# Ranking nanobody variants against a ParB/Sulfiredoxin domain protein

Target, a ParB/Sulfiredoxin domain-containing protein from Actinomycetes: MTVNWLDKPEDHDYQAATDYLTLVGEVDVVKRTVKALRNATLEYRKAKDILRAAHLDMLPKTNAHVARDLAKIAKDKSLSPILLVRGDARIGARLEIADGYHRVCASYLTDENTDIPCHLVSWA

Starting nanobody: EVQLVESGGGLVQPGRSLTLSCAASGFTISKYIMGWYRQAPGKQRELVAAIRGGSTNYADSVKGRFTISRDNAKNSIYLQMNSLRPEDTALYYCAAFSKEEDESYWGQGTQVTVSS

Computed backbone of the complex, before any changes:
């Protein structure tokens, strides 16, 4: 089946991204970066490219959060686009999935070729 | 199963130093975001410092005075607290964030009291 996506992230996705990014970045930088995420336009990426750049595994359907997203897909509900912060190979910084890791995995398990909508920005 | 055990808390005078330790078991800390949080009476728990790989992040109130570090061989993290102030008095928790489970794991906490 096809994965349905919202046209833009929801407000709570940006709070989730903030909560995560403050674990890996300084607060003022995170606030500016999340502001940039809110103002970004959609880009499209494949699940495998996102996961490889983030150095993250493809999670199985037995993961509770992936299962929840798969259930949404099965009910024809839309998923929020993914929030991404660009890495920097010069300093070994990986891509950050600020919000949506489990949605990427659920999307892949449904159709590995899905062009996943995302907001992708650099650290500000 | 995941366990985080803090140690090193105590009563110290203002201006002195203290080192907190957190030993992790049930997972390898190098794959997790590790952090120190603190909660003073009547206040919400707040992030003090976090480390993932070689990257660190600090709360503004402790920047320049506290240093988080990691020893992968001992599967442990540390918090070096210098120039302690009475407002640093709190219960200090070690925490680990699991990206896979979207979940924080917490230690029991160790009390730091800075008082004359």
């Amino acid at each position: 089946m096809t994965v349905n996506w919202l046209d833009k992230p929801e407000d709570h996705d940006y709070q989730a991204a903030t909560d995560y990014l403050t674990l890996v970045g300084e607060v003022d930088v995170v606030k500016r970066t999340v502001k940039a995420l809110r103002n970004a336009t959609l880009e499209y990426r494949k699940a495998k490219d996102i996961l490889r750049a983030a150095h993250l595994d493809m999670l199985p359907k037995t993961n509770a959060h992936v299962a929840r997203d798969l259930a949404k897909i099965a009910k024809d509900k839309s998923l929020s686009p993914i929030l991404l912060v660009r890495g920097d190979a010069r300093i070994g910084a990986r891509l950050e999935i600020a919000d949506g890791y489990h949605r990427v995995c659920a999307s892949y398990l449904t159709d590995e070729n899905t062009d996943i909508p995302c907001h992708l920005v650099s650290w500000a | 199963e995941v366990q985080l055990v803090e140690s090193g808390g105590g009563l110290v005078q203002p201006g002195r130093s203290l080192t907190l330790s957190c030993a992790a078991s049930g997972f390898t800390i190098s794959k997790y975001i590790m952090g120190w949080y603190r909660q003073a009476p009547g206040k919400q728990r707040e992030l003090v410092a976090a480390i993932r790989g070689g990257s660190t992040n600090y709360a503004d109130s402790v920047k320049g005075r506290f240093t988080i570090s990691r020893d992968n061989a001992k599967n442990s993290i540390y918090l070096q607290m210098n120039s302690l102030r009475p407002e640093d008095t709190a219960l200090y928790y070690c925490a680990a964030f699991s990206k896979e489970e979207d979940e924080s794991y917490w230690g029991q906490g160790t009390q730091v009291t800075v008082s004359s």

Numbering is sequential along each chain, and residues belong to the binder unless labelled as the target's. All structures and binding effects are model predictions, with nothing measured.

The site includes a hydrophobic patch, target Tyr20, Leu23 and Val24, which binder Ile33 and Phe97 cover. CDR2 meets the target's Gly25–Glu26 loop and its charged Arg94 and Glu96. CDR3 reaches target Leu56, Leu59, Asn63, His65, Tyr101 and His102. Each mutant is built on the current lead, the best design so far.

## E100A

The E100A variant is predicted to be better able to bind the target. In CDR3, Glu100 sits near target Asp57, a like charge. Alanine keeps the packing against target Leu59 and the backbone hydrogen bonds to target Asn63 and His102, so the gain probably reflects relieved repulsion. This mutant becomes the current lead.

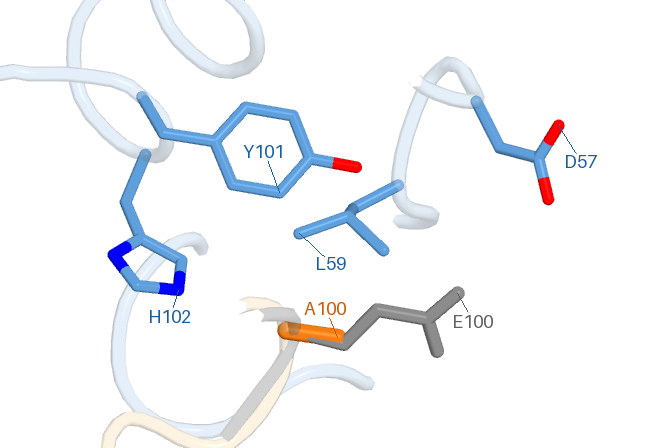
E100A, with the old side chain gray, the new one orange, and target Asp57, Leu59 and His102 blue. Only one of the repeated predictions is pictured each time, with dashes for its possible hydrogen bonds; the text counts only contacts that most of the models share.

## N57Y + F97W + K99V

In the computational screen, N57Y + F97W + K99V is predicted to weaken binding greatly. Tyr57 hydrogen-bonds to target Glu26, but positions 97 and 99 both lose target Tyr20. The short valine also gives up lysine's contacts with target Leu56 and Ile97. These CDR3 losses may outweigh anything gained in CDR2.

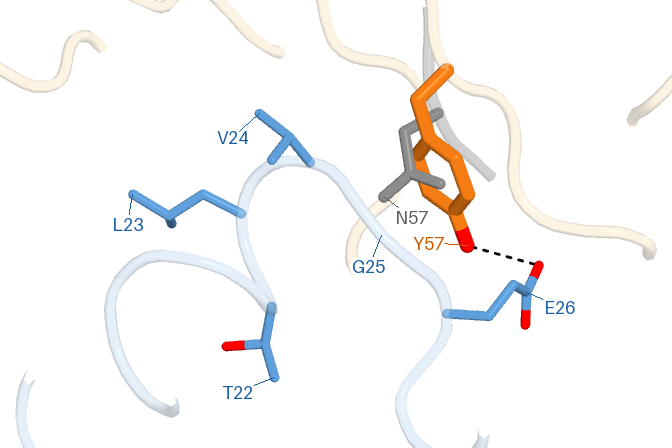
N57Y beside target Val24, Gly25 and Glu26.

## N57W

The modelled interface of N57W is likely about as good as the current lead's. Tryptophan stays against target Val24 and bonds to its backbone instead of that of target Gly25. One bond seems to replace the other, and the lead keeps Asn57.

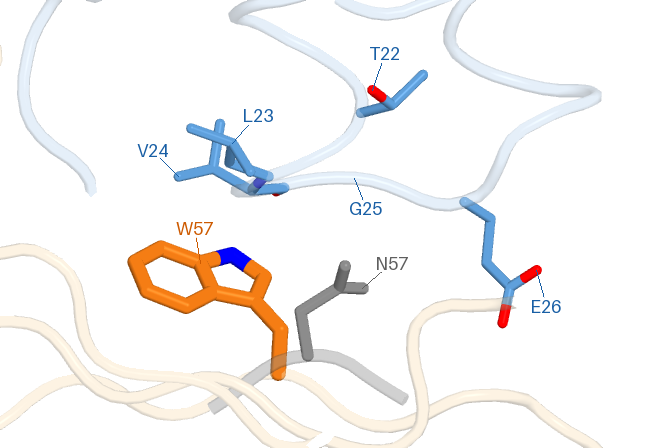
N57W alongside target Thr22 through Glu26.

## K99F + A100H

Scoring K99F + A100H suggests much poorer predicted binding. His100 preserves alanine's contacts, and Phe99 still touches target Tyr20, Leu56 and Tyr101. However, the ring loses target Ile97 and cannot donate lysine's hydrogen bond to that backbone. This is a plausible cause, though neither mutation is tested alone.

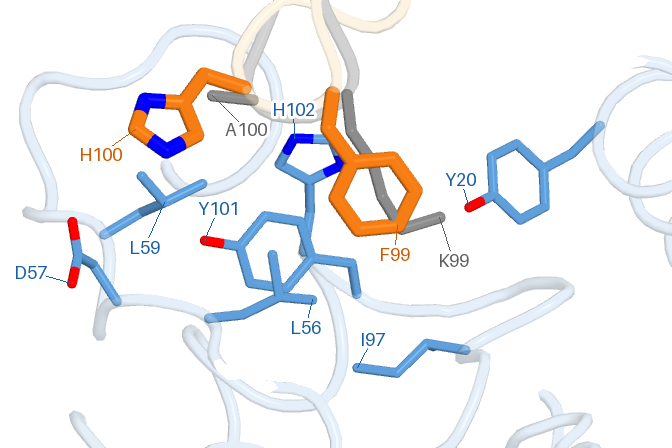
K99F + A100H among target Tyr20, Leu56, Leu59, Ile97 and Tyr101.

## T28P + I29V + A100E

Binding computed for T28P + I29V + A100E is weaker. The two CDR1 positions make no consistent target contact before or after. Glu100 returns a negative charge to the vicinity of target Asp57, undoing E100A, which may be enough to explain the decline.

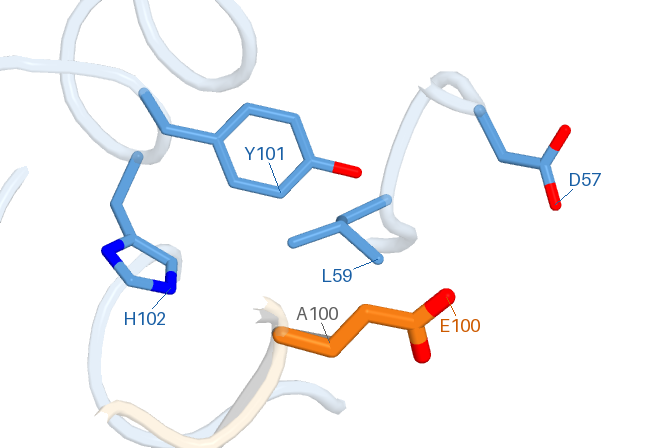
A100E near target Asp57 and Leu59.

## R52K

The R52K variant is expected to be far less able to bind. Lysine retains this CDR2 position's hydrogen bond to target Tyr20 and salt bridge with target Glu96, but loses its packing against target Arg94. Asn57 also stops packing against target Gly25. Flat arginine groups can stack despite their like charges, which may be why charge alone does not suffice.

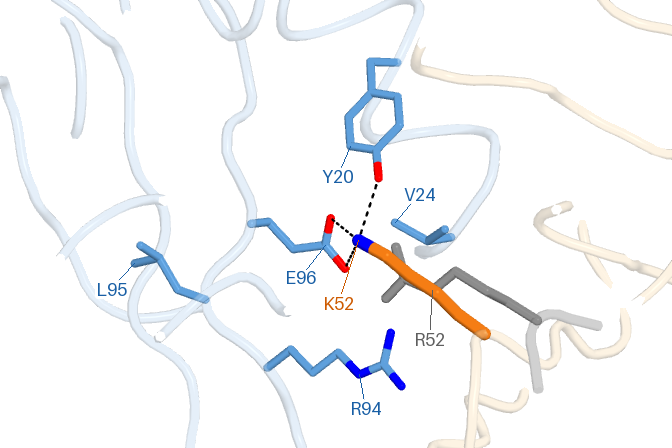
R52K with target Tyr20, Arg94 and Glu96.

## F97Y + S104K

The screen predicts that F97Y + S104K strengthens binding. In CDR3, Tyr97 covers target Tyr20 and Leu23 as phenylalanine does, while neither Ser104 nor Lys104 engages the target steadily. Framework Leu47 gains contact with target Thr22, but the contacts offer no clear explanation. Both mutations join the current lead.

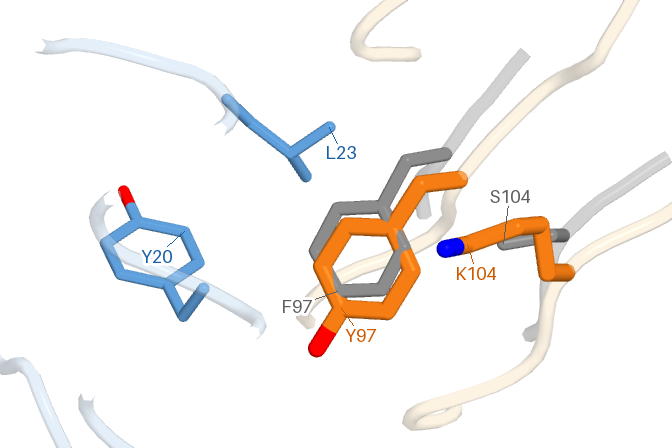
F97Y + S104K with target Tyr20 and Leu23.

## N57D + A100D

The modelled interface of N57D + A100D is likely far worse than the current lead's. In that lead, Asn57 lies along target Leu23 to Gly25 and bonds to the backbone of target Thr22 and Gly25. Asp57 loses all of this, perhaps because a carboxylate cannot donate hydrogen bonds to backbone carbonyls. Asp100 keeps alanine's contacts but restores a negative charge where glutamate is disfavored.

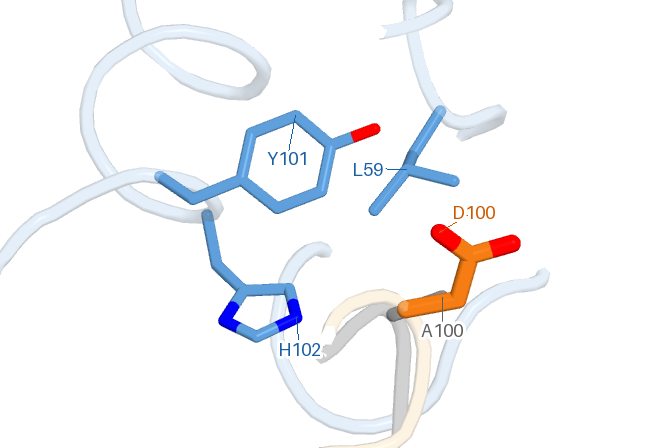
A100D beside target Leu59, Tyr101 and His102.

## R52Y + N57S

Modelling R52Y + N57S suggests much poorer binding. Tyr52 only grazes target Arg94 and forfeits the bonds to target Tyr20 and Glu96. The smaller Ser57 keeps the backbone bond to target Gly25 but not to target Thr22. CDR2 appears to loosen at both positions.

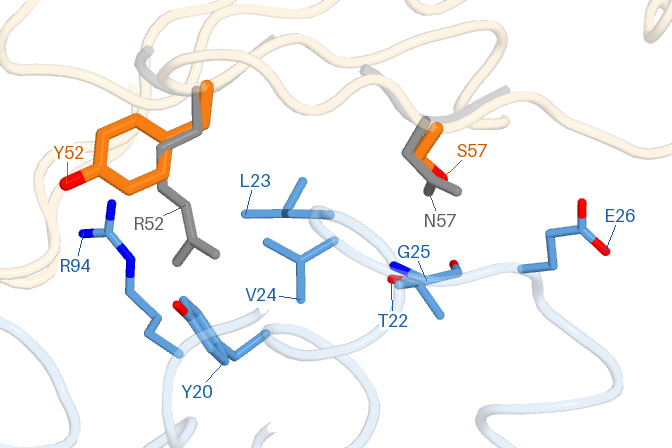
R52Y + N57S with target Tyr20, Val24, Gly25 and Arg94.

## G54S + Y97F + K104F

For G54S + Y97F + K104F, the computation gives weaker binding. Position 54 stays clear of the target, Phe97 keeps tyrosine's partners, and Phe104 reaches target Leu23. Meanwhile, Leu47 and Ala50 lose that same leucine, so the added ring may only redistribute packing.

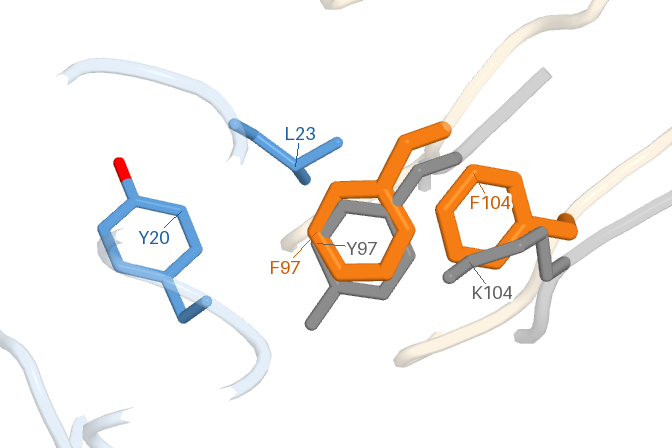
Y97F + K104F with target Tyr20 and Leu23.

## N57T + Y97V

The N57T + Y97V variant is predicted to be less able to bind. Thr57 trades asparagine's backbone bonds for one to target Leu23. Val97 touches target Leu23 but loses target Tyr20, suggesting that valine is too short to span the patch.

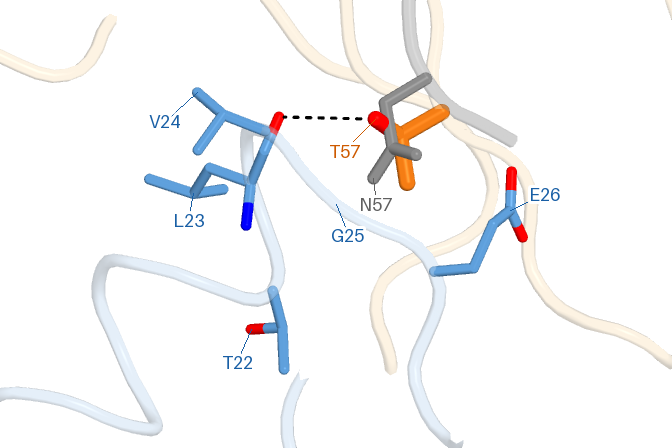
N57T alongside target Thr22, Leu23 and Gly25.

## R52Q + N57M + A100K

In the screen, R52Q + N57M + A100K is predicted to weaken binding sharply. The model cannot place this mutant reliably, so its contacts are unknown. Chemically, glutamine cannot reproduce Arg52's salt bridge with target Glu96, and methionine lacks Asn57's hydrogen-bonding amide.

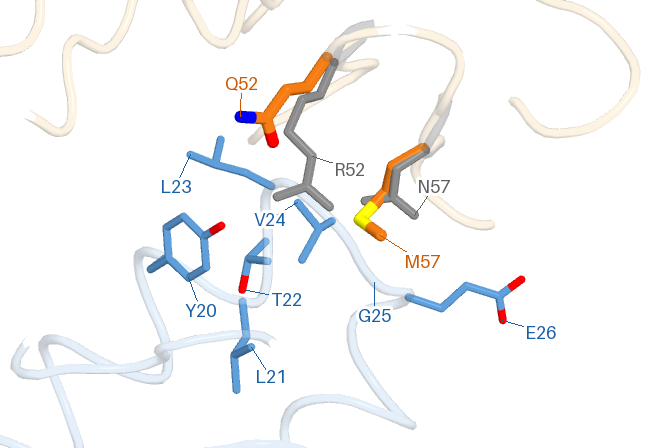
R52Q + N57M laid onto the earlier design's pose, near target Tyr20 through Glu26.

## R52G + N57H

The predicted interface of R52G + N57H is likely much poorer than the current lead's. Glycine has no side chain and loses all of Arg52's contacts. His57 rests against target Val24 and Gly25 without asparagine's hydrogen bonds. Both losses may contribute.

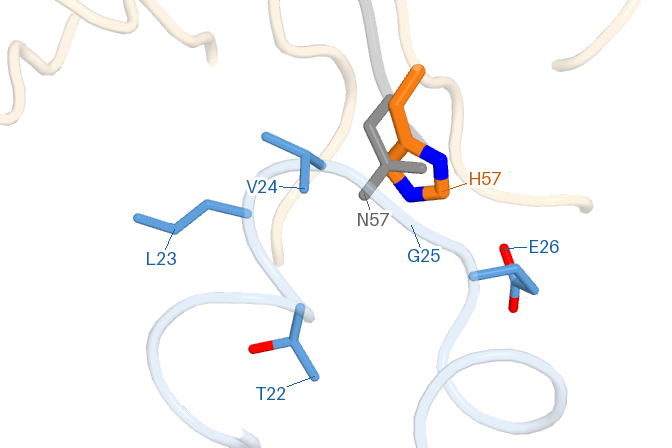
N57H next to target Val24 and Gly25.

## I33A + A100H + D102M

Scoring I33A + A100H + D102M points to far poorer predicted binding. No dependable binding arrangement emerges, so contacts cannot explain the result. In the lead, these positions touch target Leu23, Leu59 and His65, respectively. Trimming Ile33 in CDR1 could uncover the hydrophobic patch, but its effect is not isolated.

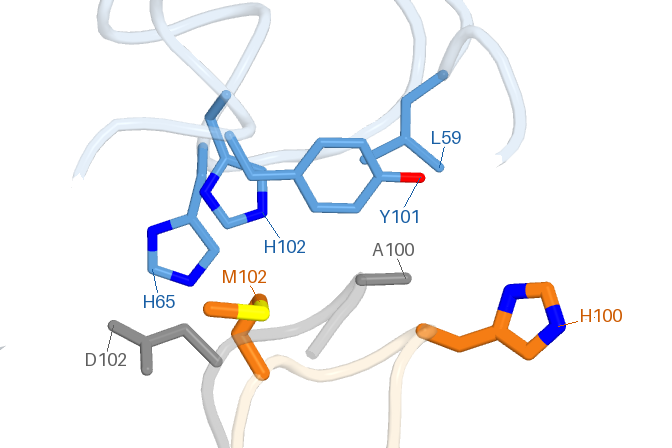
A100H + D102M overlaid on the earlier design's pose, with target Leu59, His65 and His102.

## N57H + E101Q

Computed binding for N57H + E101Q is much weaker. Here histidine bonds to the backbone of target Thr22, Gly25 and Glu26. Gln101 keeps its backbone bond to target His65 but loses glutamate's bond to target Asn63. These modest changes do not readily explain so large a drop.

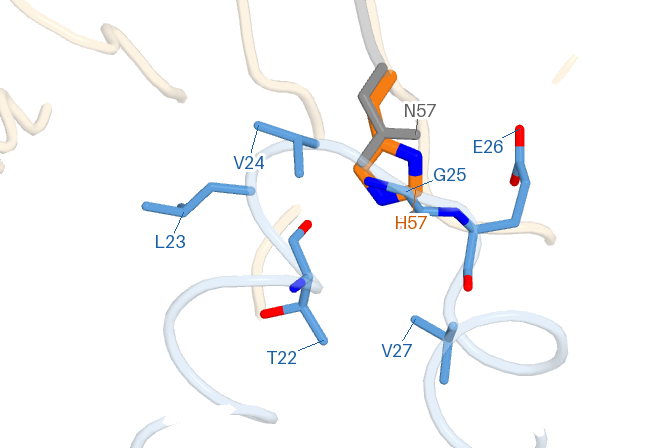
N57H along target Thr22 through Val27.

## I33L + E101D + D102K

The I33L + E101D + D102K variant is expected to bind better. Leu33 maintains hydrophobic contact with target Leu23. Asp101 keeps its backbone bond to target His65 while losing target Asn63, so that side-chain bond seems dispensable. The longer Lys102 touches target His102 as well as target His65.

Framework Tyr37 also gains packing and a backbone bond at target Leu23, while Leu47 shifts to target Val24. No single mutation can take the credit, and all three enter the current lead.

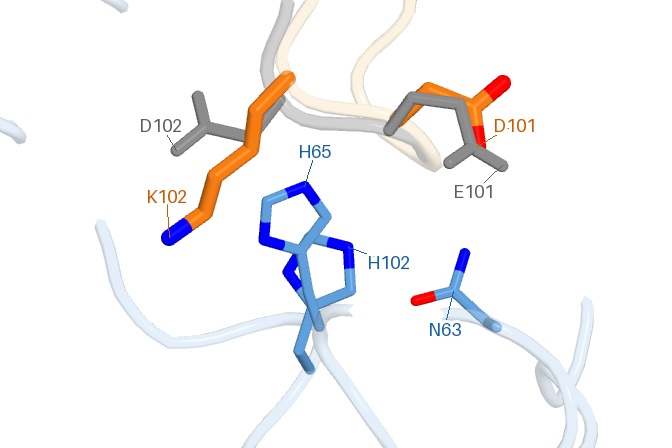
E101D + D102K with target Asn63, His65 and His102.

## D101T + K102S

The screen predicts that D101T + K102S leaves binding about unchanged. Thr101 preserves the backbone bond to target His65, while Ser102 only brushes the two target histidines that lysine lies against. Lysine's packing therefore seems not to be essential. The current lead stays.

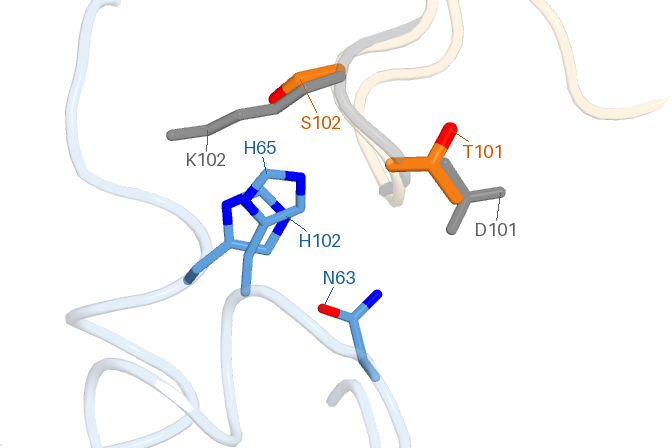
D101T + K102S beside target Asn63, His65 and His102.

## E100A + F97Y + S104K + I33L + E101D + D102K

The top-ranked design, predicted to bind far better than the start: EVQLVESGGGLVQPGRSLTLSCAASGFTISKYLMGWYRQAPGKQRELVAAIRGGSTNYADSVKGRFTISRDNAKNSIYLQMNSLRPEDTALYYCAAYSKADKEKYWGQGTQVTVSS

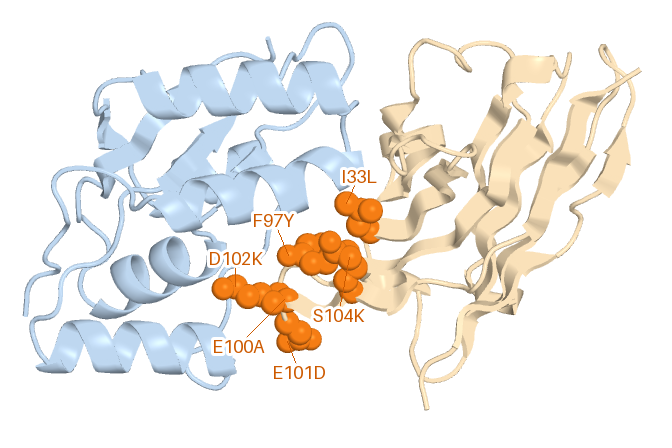
The final complex, with the target pale blue, the binder pale orange and side chains that differ from the start as orange spheres.

## What this target wants from a binder

The predictions favor arginine at position 52, where it engages target Tyr20, Arg94 and Glu96 and even lysine falls well short. They also favor Lys99, whose long chain lies against hydrophobic residues while its amine bonds to the backbone of target Ile97, although its replacements appear only in combinations.

Over the hydrophobic patch, the preferred designs place leucine or isoleucine at 33 and a ring at 97 that spans target Tyr20 and Leu23, tyrosine in the best case. At 57, asparagine and tryptophan both bond to the target backbone and rank about equally. Positions 100 and 101 bond through their own backbones, with alanine favored at 100 and some side-chain freedom at 101 and 102.

The predictions argue against replacing Arg52 or placing an acid at 100, near target Asp57. Less directly, they discourage aspartate at 57, purely hydrophobic side chains at 99, and substitutions at 97 that lose target Tyr20.